# Nanobody mutations against phosphoribosylaminoimidazole carboxylase

The target is phosphoribosylaminoimidazole carboxylase, possibly a single domain of it: MTKVVIIMGSKSDFEFADKIVKTLKDFGIHYELRIASAHKTPEKVLEILREYEKGNENLVYITIAGRSNALSGMVDANTRYPVIACPLYSEKFSGIDIFSSLRMPSGVAPLVILEPESAALAAAKILSLKDQKLGEKVSEYQRKMKDKLEREDEELRKG

The starting nanobody (VHH) is: QVQLQESGGGLVQPGGSLRLSCAASGSTFIIIYMGWYRQAPGKQRELVAAIRLVGKTNYADSVKGRFTISRDNAKNTVYLQMNSLKPEDTAVYYCTAEYGRSDGPYWGQGTQVTVSS

Modelled complex:
């Protein structure tokens, strides 16, 4: 089954995660929300990964953790499935905290997408490699974006 | 199997109050959204009130100031306090819930609210 698993570091991340969920729904992608913190509940993170190990062949993880992000690297190092880090912005660090998502040790390779709607699109593109209907939806999405811009250009030229 | 059980409907006079309850069972996933819709005879189902996981609420304009939605996360239960009821509020009220997974939304079977003299 084609699926996205979103792991949030805490319940307070839900509003950010919901932006991802809305876009996944638009693509018709099954999703599941989970809560686990790499720093506070590392055993729970590993338990979650083991749950998905046995059943799904077409899966992407999206991790949501800002500030000192240990979650995406921990998930990536312990699954064969692709991992997209979608770290939320923190005013406390003026965005510099993003380096905790980018500076991974050798052998750890999560993807990083900052915009939540784009993280869902990236997941859709990856999953579409094994899901032809999803690939058609991604192409339709891209066609709609092109049509919108062409219509806007026409409107501008008309005054 | 997810089940939503509504209760608290009934017959009430204009200006009266009712409190609807909806208990969700059958899943271990977090409930991210609970809400109430209503449908009067011959009309489309419409949103009445909704409450999200972190407590944010949304109300239809026709019920603002009169209805209050709340939830008890420990009981997986949502409540709709309906005050200053009007005949126009007469409808079947349906509970809905979305879990932190894509297999919903789920709906209750509805509870009748009748507001008449």
């Amino acid at each position: 089954m084609t699926k996205v698993v979103i792991i949030m570091g805490s319940k307070s991340d839900f509003e950010f995660a919901d932006k991802i969920v809305k876009t996944l729904k638009d693509f018709g992608i099954h999703y599941e929300l989970r809560i686990a913190s790499a720093h506070k509940t590392p055993e729970k993170v590993l338990e979650i990964l083991r749950e998905y190990e046995k059943g799904n062949e077409n899966l992407v993880y999206i991790t949501i953790a800002g500030r000192s992000n240990a979650l995406s690297g921990m998930v990536d190092a312990n699954t064969r499935y692709p991992v997209i880090a979608c770290p939320l912005y923190s005013e406390k660090f003026s965005g510099i905290d993003i380096f905790s998502s980018l500076r991974m040790p050798s052998g750890v390779a999560p993807l990083v997408i900052l915009e939540p709607e784009s993280a869902a699109l990236a997941a859709a593109k990856i999953l579409s490699l094994k899901d032809q209907k999803l690939g058609e939806k991604v192409s339709e999405y891209q066609r709609k974006m092109k049509d919108k811009l062409e219509r806007e250009d026409e409107e501008l030229r008309k005054g | 199997q997810v089940q939503l059980q509504e209760s608290g409907g009934g017959l009430v006079q204009p200006g009266g109050s009712l409190r609807l309850s909806c208990a969700a069972s059958g899943s271990t996933f977090i409930i991210i959204y609970m809400g109430w819709y209503r449908q009067a005879p011959g009309k489309q189902r419409e949103l009445v009130a909704a409450i999200r996981l972190v407590g944010k609420t949304n109300y239809a304009d026709s019920v603002k100031g009169r209805f209050t939605i709340s939830r008890d996360n420990a009981k997986n239960t949502v409540y709709l306090q309906m005050n200053s009821l009007k005949p126009e509020d007469t409808a079947v009220y349906y509970c809905t819930a979305e879990y932190g997974r894509s297999d919903g939304p789920y709906w209750g079977q509805g509870t009748q609210v009748t507001v008449s003299s």

The site has a helical side, with target K11, F14, E15, D18, K22 and K25, and a loop and strand running from G28 to R34. The nanobody's CDR2 faces the helical side, CDR3 pairs backbone to backbone with the strand, and CDR1 touches both. Numbering is sequential along each chain, with no antibody scheme. All structures and binding effects here are computed, not measured.

## Round 1: D103E/G104E

Neither D103 nor G104, in the binder's CDR3, holds a steady target contact. With D103E/G104E, the predicted complex seems more tightly bound, and this becomes the current lead. The glutamates make no steady contact either, and binder S102 loses its hydrogen bond to target H30, so the contacts do not explain the gain.

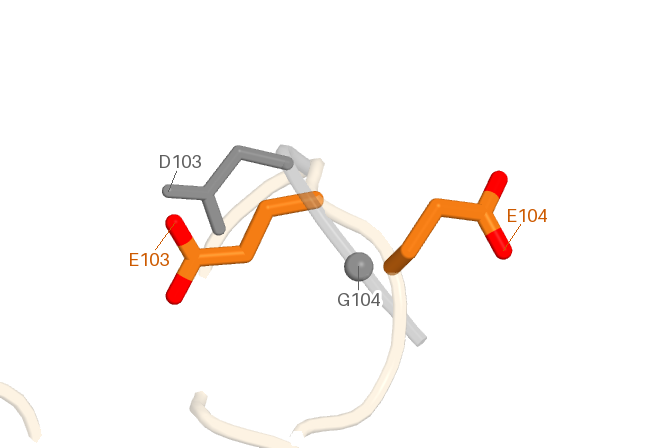
D103E/G104E, with no target residue near enough to draw; close-ups show old side chains in gray, new ones in orange and target residues in blue. Here and below, any dashes link polar atoms that lie close in one sampled model; some don't hold up in repeat predictions, and the text doesn't count them.

## Round 2: L53F/Y99S

Binder L53 in CDR2 rests against target F14, while Y99 in CDR3 only grazes target Y31. Compared with the current lead, L53F/Y99S shows a large loss of predicted affinity. No reliable pose emerges. Removing the tyrosine might unsettle CDR3, but the two effects cannot be separated.

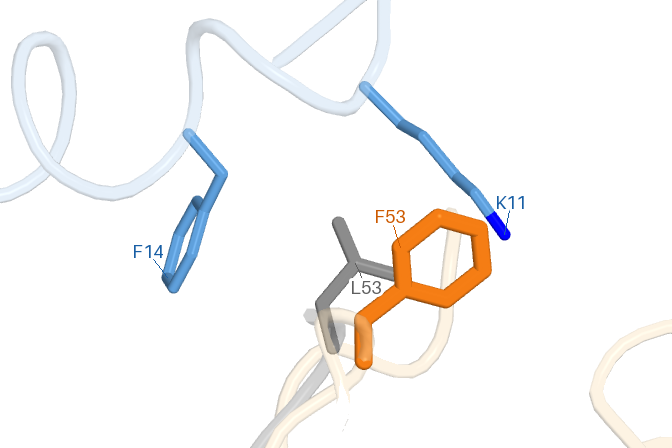
L53F laid onto the earlier design's pose, beside target K11 and F14.

## Round 3: L53R/G100Y

Binder L53 contacts target F14, and G100 in CDR3 shares a backbone hydrogen bond with target L33. With L53R/G100Y, predicted binding suffers badly. The binder's placement is uncertain. Arginine may be unwelcome near target K11, and tyrosine may crowd the paired strands.

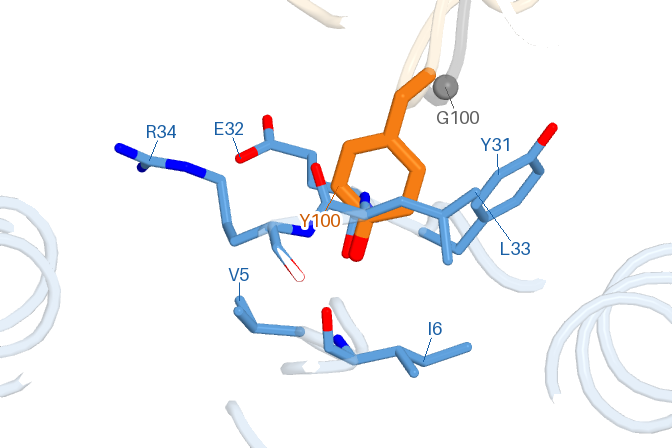
G100Y laid onto the earlier design's pose, with target Y31, E32, L33 and R34.

## Round 4: F29K/E98W

Binder F29 in CDR1 lies against target E32, and E98 in CDR3 forms a salt bridge with target K25. According to the prediction, F29K/E98W binds far worse than the current lead. There is no dependable pose to inspect, but tryptophan cannot preserve the salt bridge and needs much more room, which could contribute.

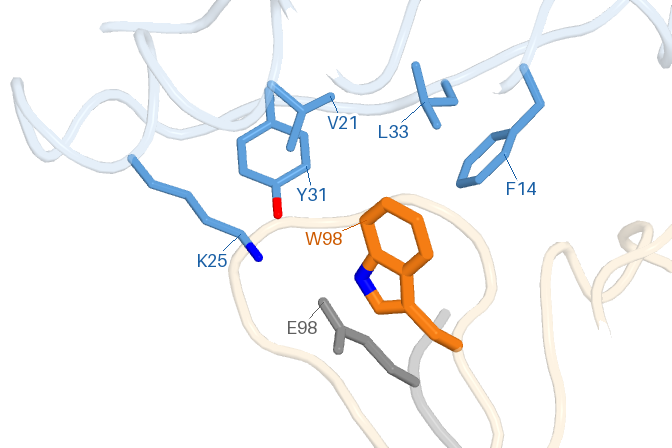
E98W among target F14, V21, K25, Y31 and L33.

## Round 5: V54H/S102M

Binder V54 in CDR2 touches target E15. S102 in CDR3 sits against target H30 and Y31, bonding to the Y31 backbone through both its backbone and its hydroxyl. If V54H/S102M is introduced, the computed verdict is severe impairment. The model finds no convincing arrangement, perhaps because one or both larger side chains do not fit.

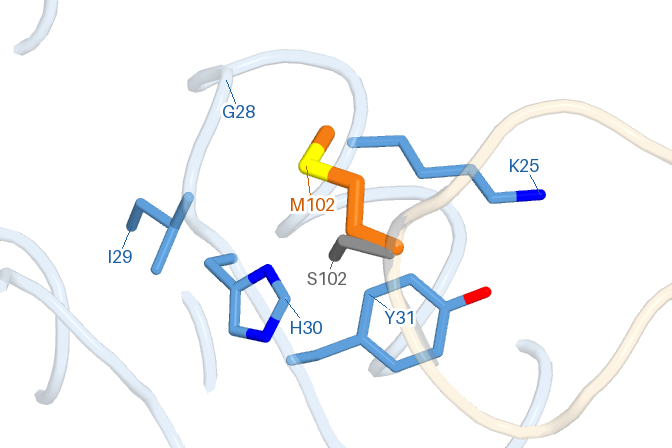
S102M near target G28, I29, H30 and Y31.

## Round 6: Y33R/R52T

Binder Y33 in CDR1 has no steady contact, while R52 in CDR2 touches target F14 and forms salt bridges with E15 and D18. In the presence of Y33R/R52T, predicted binding appears enhanced, and the pair joins the current lead.

Binder R33 takes over the bridge to target D18, though it lies near the like charges of K22 and K25. T52 keeps the F14 contact, and binder V54 now also reaches target K11 and F14. Moving the arginine to CDR1 may let CDR2 settle closer while D18 keeps a partner.

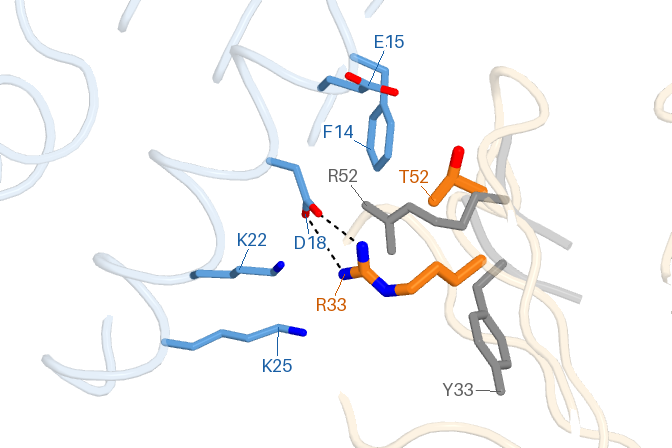
Y33R/R52T with target F14, E15, D18, K22 and K25.

## Round 7: R33Y/V54S

Binder R33 pairs with target D18, and V54 lies against K11, F14 and E15. With R33Y/V54S, the modelled complex seems about as tightly bound, so the current lead stays.

The restored tyrosine has no steady contact, S54 hydrogen-bonds to target E15, and binder I30 meets target I35. These gains, with relief from the nearby lysines, may offset the lost bridge and packing. The arginine therefore looks dispensable in this combination.

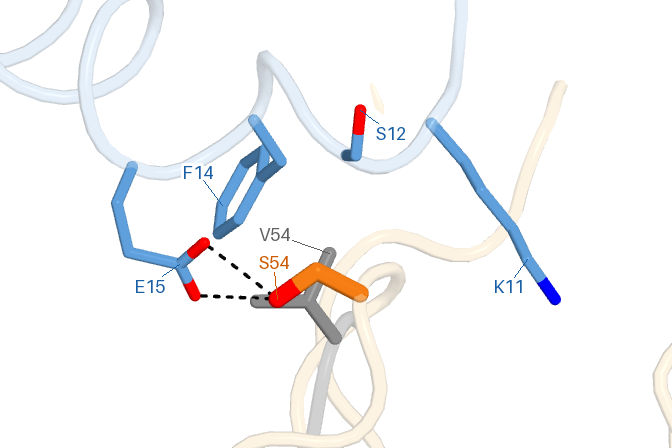
V54S beside target K11, S12, F14 and E15.

## Round 8: F29D/S102A

Binder F29 contacts target E32, and the S102 hydroxyl bonds to the backbone of target Y31. Against the current lead, F29D/S102A shows a loss of predicted affinity.

D29 has no steady contact. A102 lacks the hydroxyl but keeps the packing and backbone pairing, and adds a backbone hydrogen bond to target H30. Binder I32 and E98 also gain contacts with target Y31. Replacing an aromatic ring with an acid near target E32 is a plausible cost, though it is not tested alone.

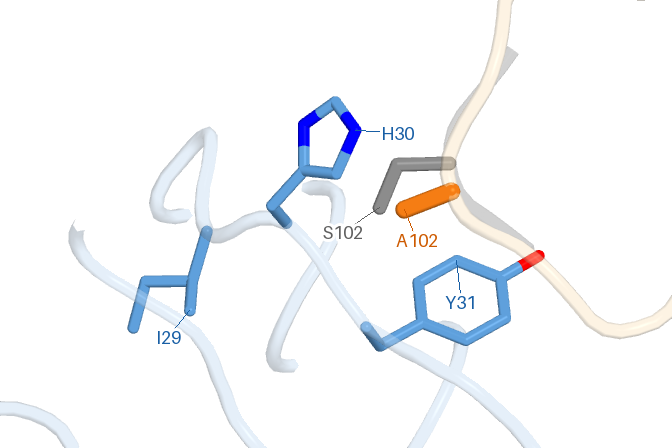
S102A beside target I29, H30 and Y31.

## Round 9: L53N/S102T

Binder L53 now leans on target K11 and F14, and S102 on H30 and Y31. With L53N/S102T, computed binding suffers heavily. No trustworthy pose results. Polar asparagine may be a poor cover for F14 and the hydrocarbon stem of K11, and threonine adds a branch close to the strand.

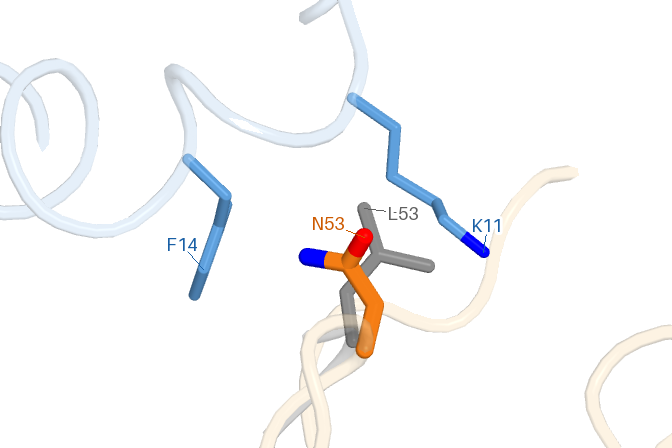
L53N laid onto the earlier design's pose, beside target K11 and F14.

## Round 10: F29R/L53E

Binder F29 touches target E32, and L53 touches K11 and F14. The F29R/L53E variant is predicted to bind far worse than the current lead. Its position on the target is unresolved. Both new charges have an opposite charge nearby, but that apparently does not make up for losing the nonpolar side chains.

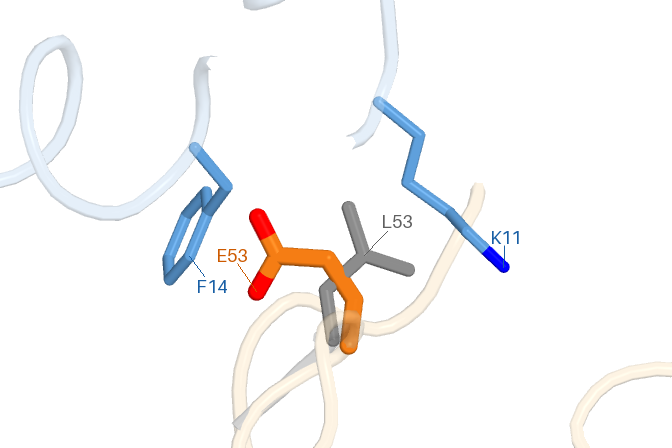
L53E laid onto the earlier design's pose, beside target K11 and F14.

## Round 11: I32D/L53M

Binder I32 in CDR1 and L53 both contact target F14, with L53 also meeting K11. If I32D/L53M is introduced, the predicted result is major impairment. The pose is unreliable. Methionine stays nonpolar, so the likelier cost is an aspartate placed against an aromatic ring and near target D18.

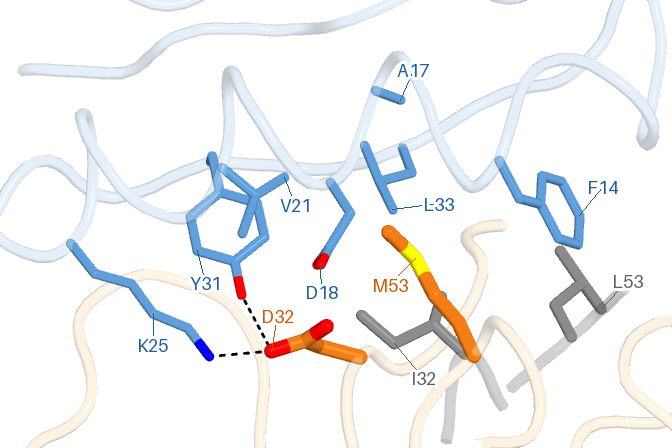
I32D/L53M with target F14, D18, V21, Y31 and L33.

## Round 12: L53F/S102T

Binder L53 sits on target K11 and F14, while S102 lines H30 and Y31. In the presence of L53F/S102T, modelled binding appears diminished.

F53 keeps the leucine's contacts and adds target I35, and T102 retains the serine's, so the contact pattern does not explain the loss. Round 9 differs only at position 53 and fares much worse, suggesting that phenylalanine suits this patch better than asparagine.

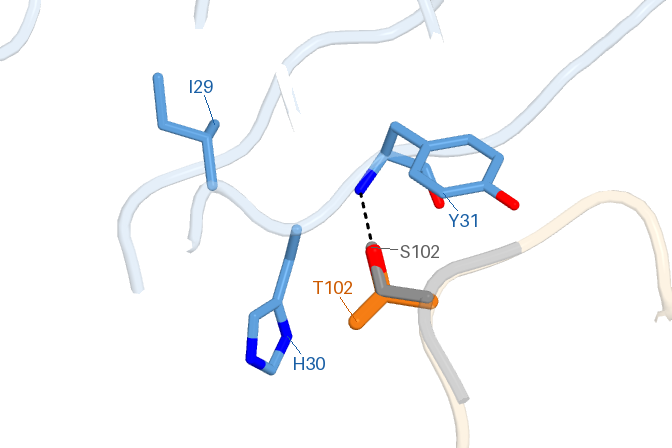
S102T beside target I29, H30 and Y31.

## Round 13: I32V/G100M

Binder I32 touches target F14, and G100 pairs with the backbone of target L33. With I32V/G100M, the predicted complex seems far more loosely bound. It has no well-defined pose. Valine may leave a gap, or methionine may obstruct the strand pairing, as suspected for tyrosine in round 3.

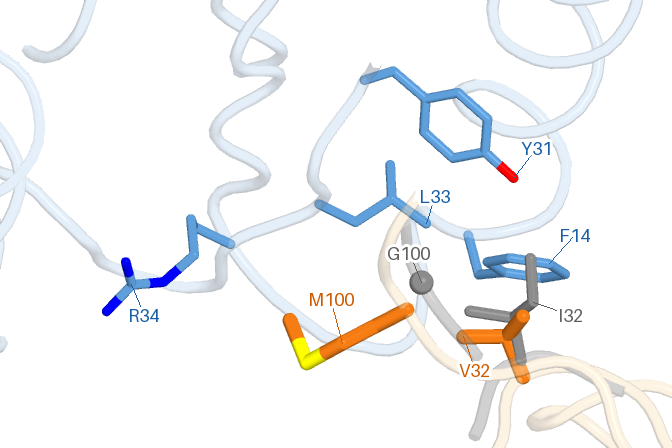
I32V/G100M with target F14, Y31, L33 and R34.

## Round 14: I32F/Y99H

Binder I32 rests on target F14, and Y99 only brushes target Y31. Relative to the current lead, I32F/Y99H shows a steep loss of computed affinity. The binder cannot be placed with confidence. Position 32 may need isoleucine's particular shape, or Y99 may support CDR3 in a way histidine cannot.

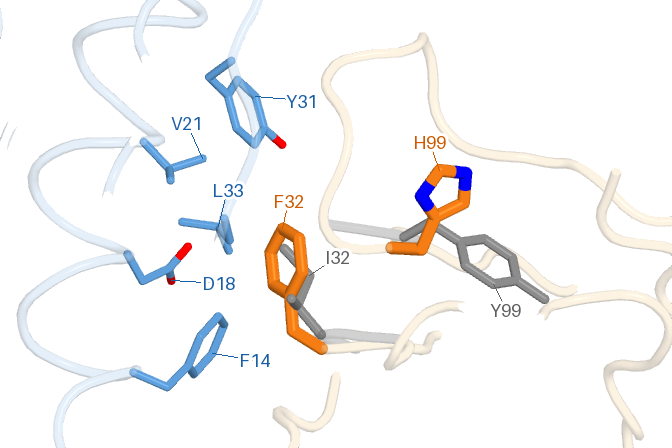
I32F/Y99H with target F14, D18, V21, Y31 and L33.

## Round 15: G100S/S102G

Binder G100 and S102 pair with the backbones of target L33 and Y31, and S102 adds packing and its hydroxyl bond. With G100S/S102G, predicted binding improves, giving a new current lead.

Both backbone pairings survive, although G102 gives up the serine's other contacts. Binder I32 gains packing with target Y31, Y99 gains a backbone hydrogen bond to it, and binder K56 forms a salt bridge with target E15. Serine may be small enough for position 100 while glycine lets the loop reseat, but neither can take the credit alone.

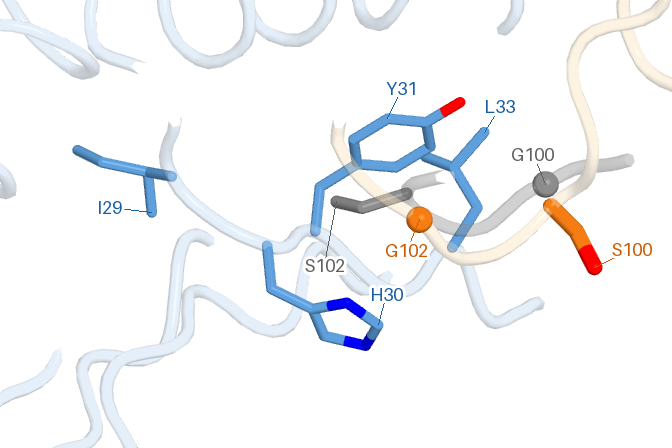
G100S/S102G along target I29, H30, Y31 and L33.

## Round 16: V54D/Y99N

Binder V54 contacts target K11, F14 and E15, and the Y99 backbone bonds to target Y31. According to the prediction, V54D/Y99N binds far worse than the current lead.

D54 still touches F14 and bonds to the E15 backbone, but brings its charge close to that glutamate. N99 hardly reaches Y31. Binder I32 loses target Y31, and E103 loses a hydrogen bond to target H30. Repulsion and a displaced CDR3 could both contribute.

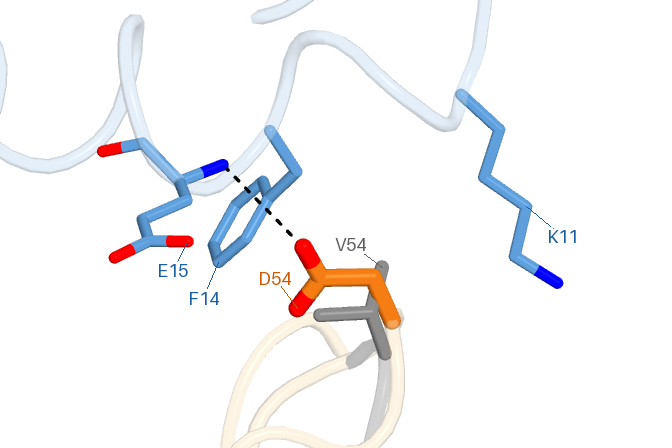
V54D beside target K11, F14 and E15.

## Round 17: L53F/P105T

Binder L53 lies against target K11 and F14, while P105 in CDR3 makes only glancing contact with target K25. If L53F/P105T is introduced, the computed verdict is improvement, and both mutations are kept.

F53 holds the leucine's contacts. T105 hydrogen-bonds to target K25, as does the backbone of binder E104. Binder E103 settles against target G28, and R33 no longer lies close to K25. The better accommodation of this lysine probably helps. Since L53F also appears in rounds 2 and 12, its effect seems to depend on the accompanying sequence.

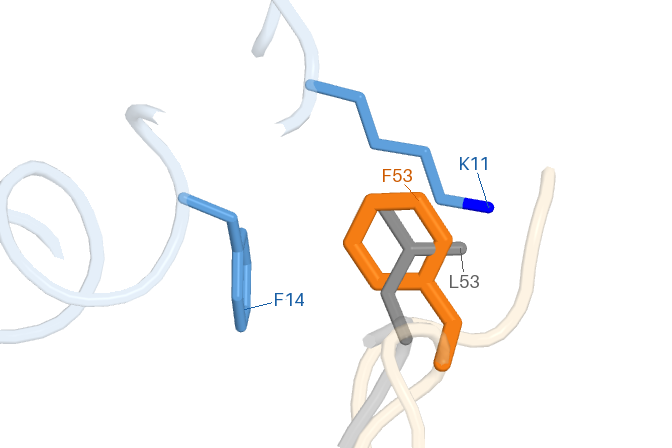
L53F beside target K11 and F14.

## The resulting design

The best design overall is: QVQLQESGGGLVQPGGSLRLSCAASGSTFIIIRMGWYRQAPGKQRELVAAITFVGKTNYADSVKGRFTISRDNAKNTVYLQMNSLKPEDTAVYYCTAEYSRGEETYWGQGTQVTVSS

It carries Y33R/R52T/L53F/G100S/S102G/D103E/G104E/P105T, has a confidently modelled interface, and is predicted to bind far better than the starting nanobody.

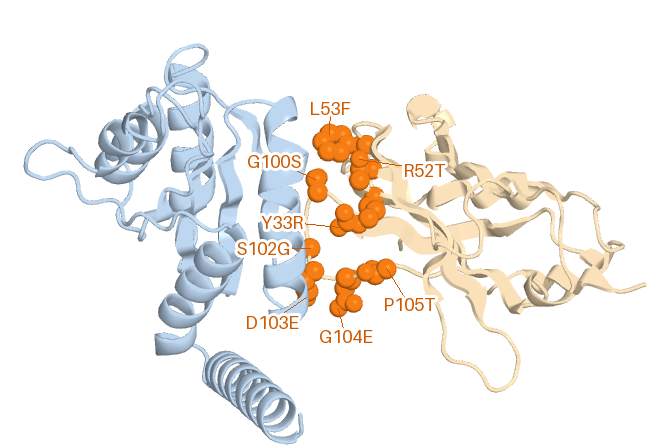
The final complex, with the target pale blue, the binder pale orange and side chains that differ from the start as orange spheres.

## What the target wants

The predictions favor covering target F14 with binder I32, T52, F53 and V54. Position 53 does best with leucine or phenylalanine, and every variant that replaces I32 does much worse. Position 54 can take serine, at least alongside R33Y.

Along the target strand, they favor backbone pairing from binder positions 100 and 102, with glycine or serine at each. Y99 is worth keeping despite its light contact, since every variant replacing it fares badly.

Around this core, the favored design pairs binder R33 with target D18, K56 with E15, and R101 with E32. Target K25 receives a salt bridge from E98 and hydrogen bonds from T105 and the E104 backbone, while E103 meets target G28 and H30.

The predictions argue against bulk at binder positions 100 and 102, charge at 29, 32 or 53, an acid at 54, and tryptophan in place of E98. Every round changes a pair of residues, so these preferences are inferences from combinations.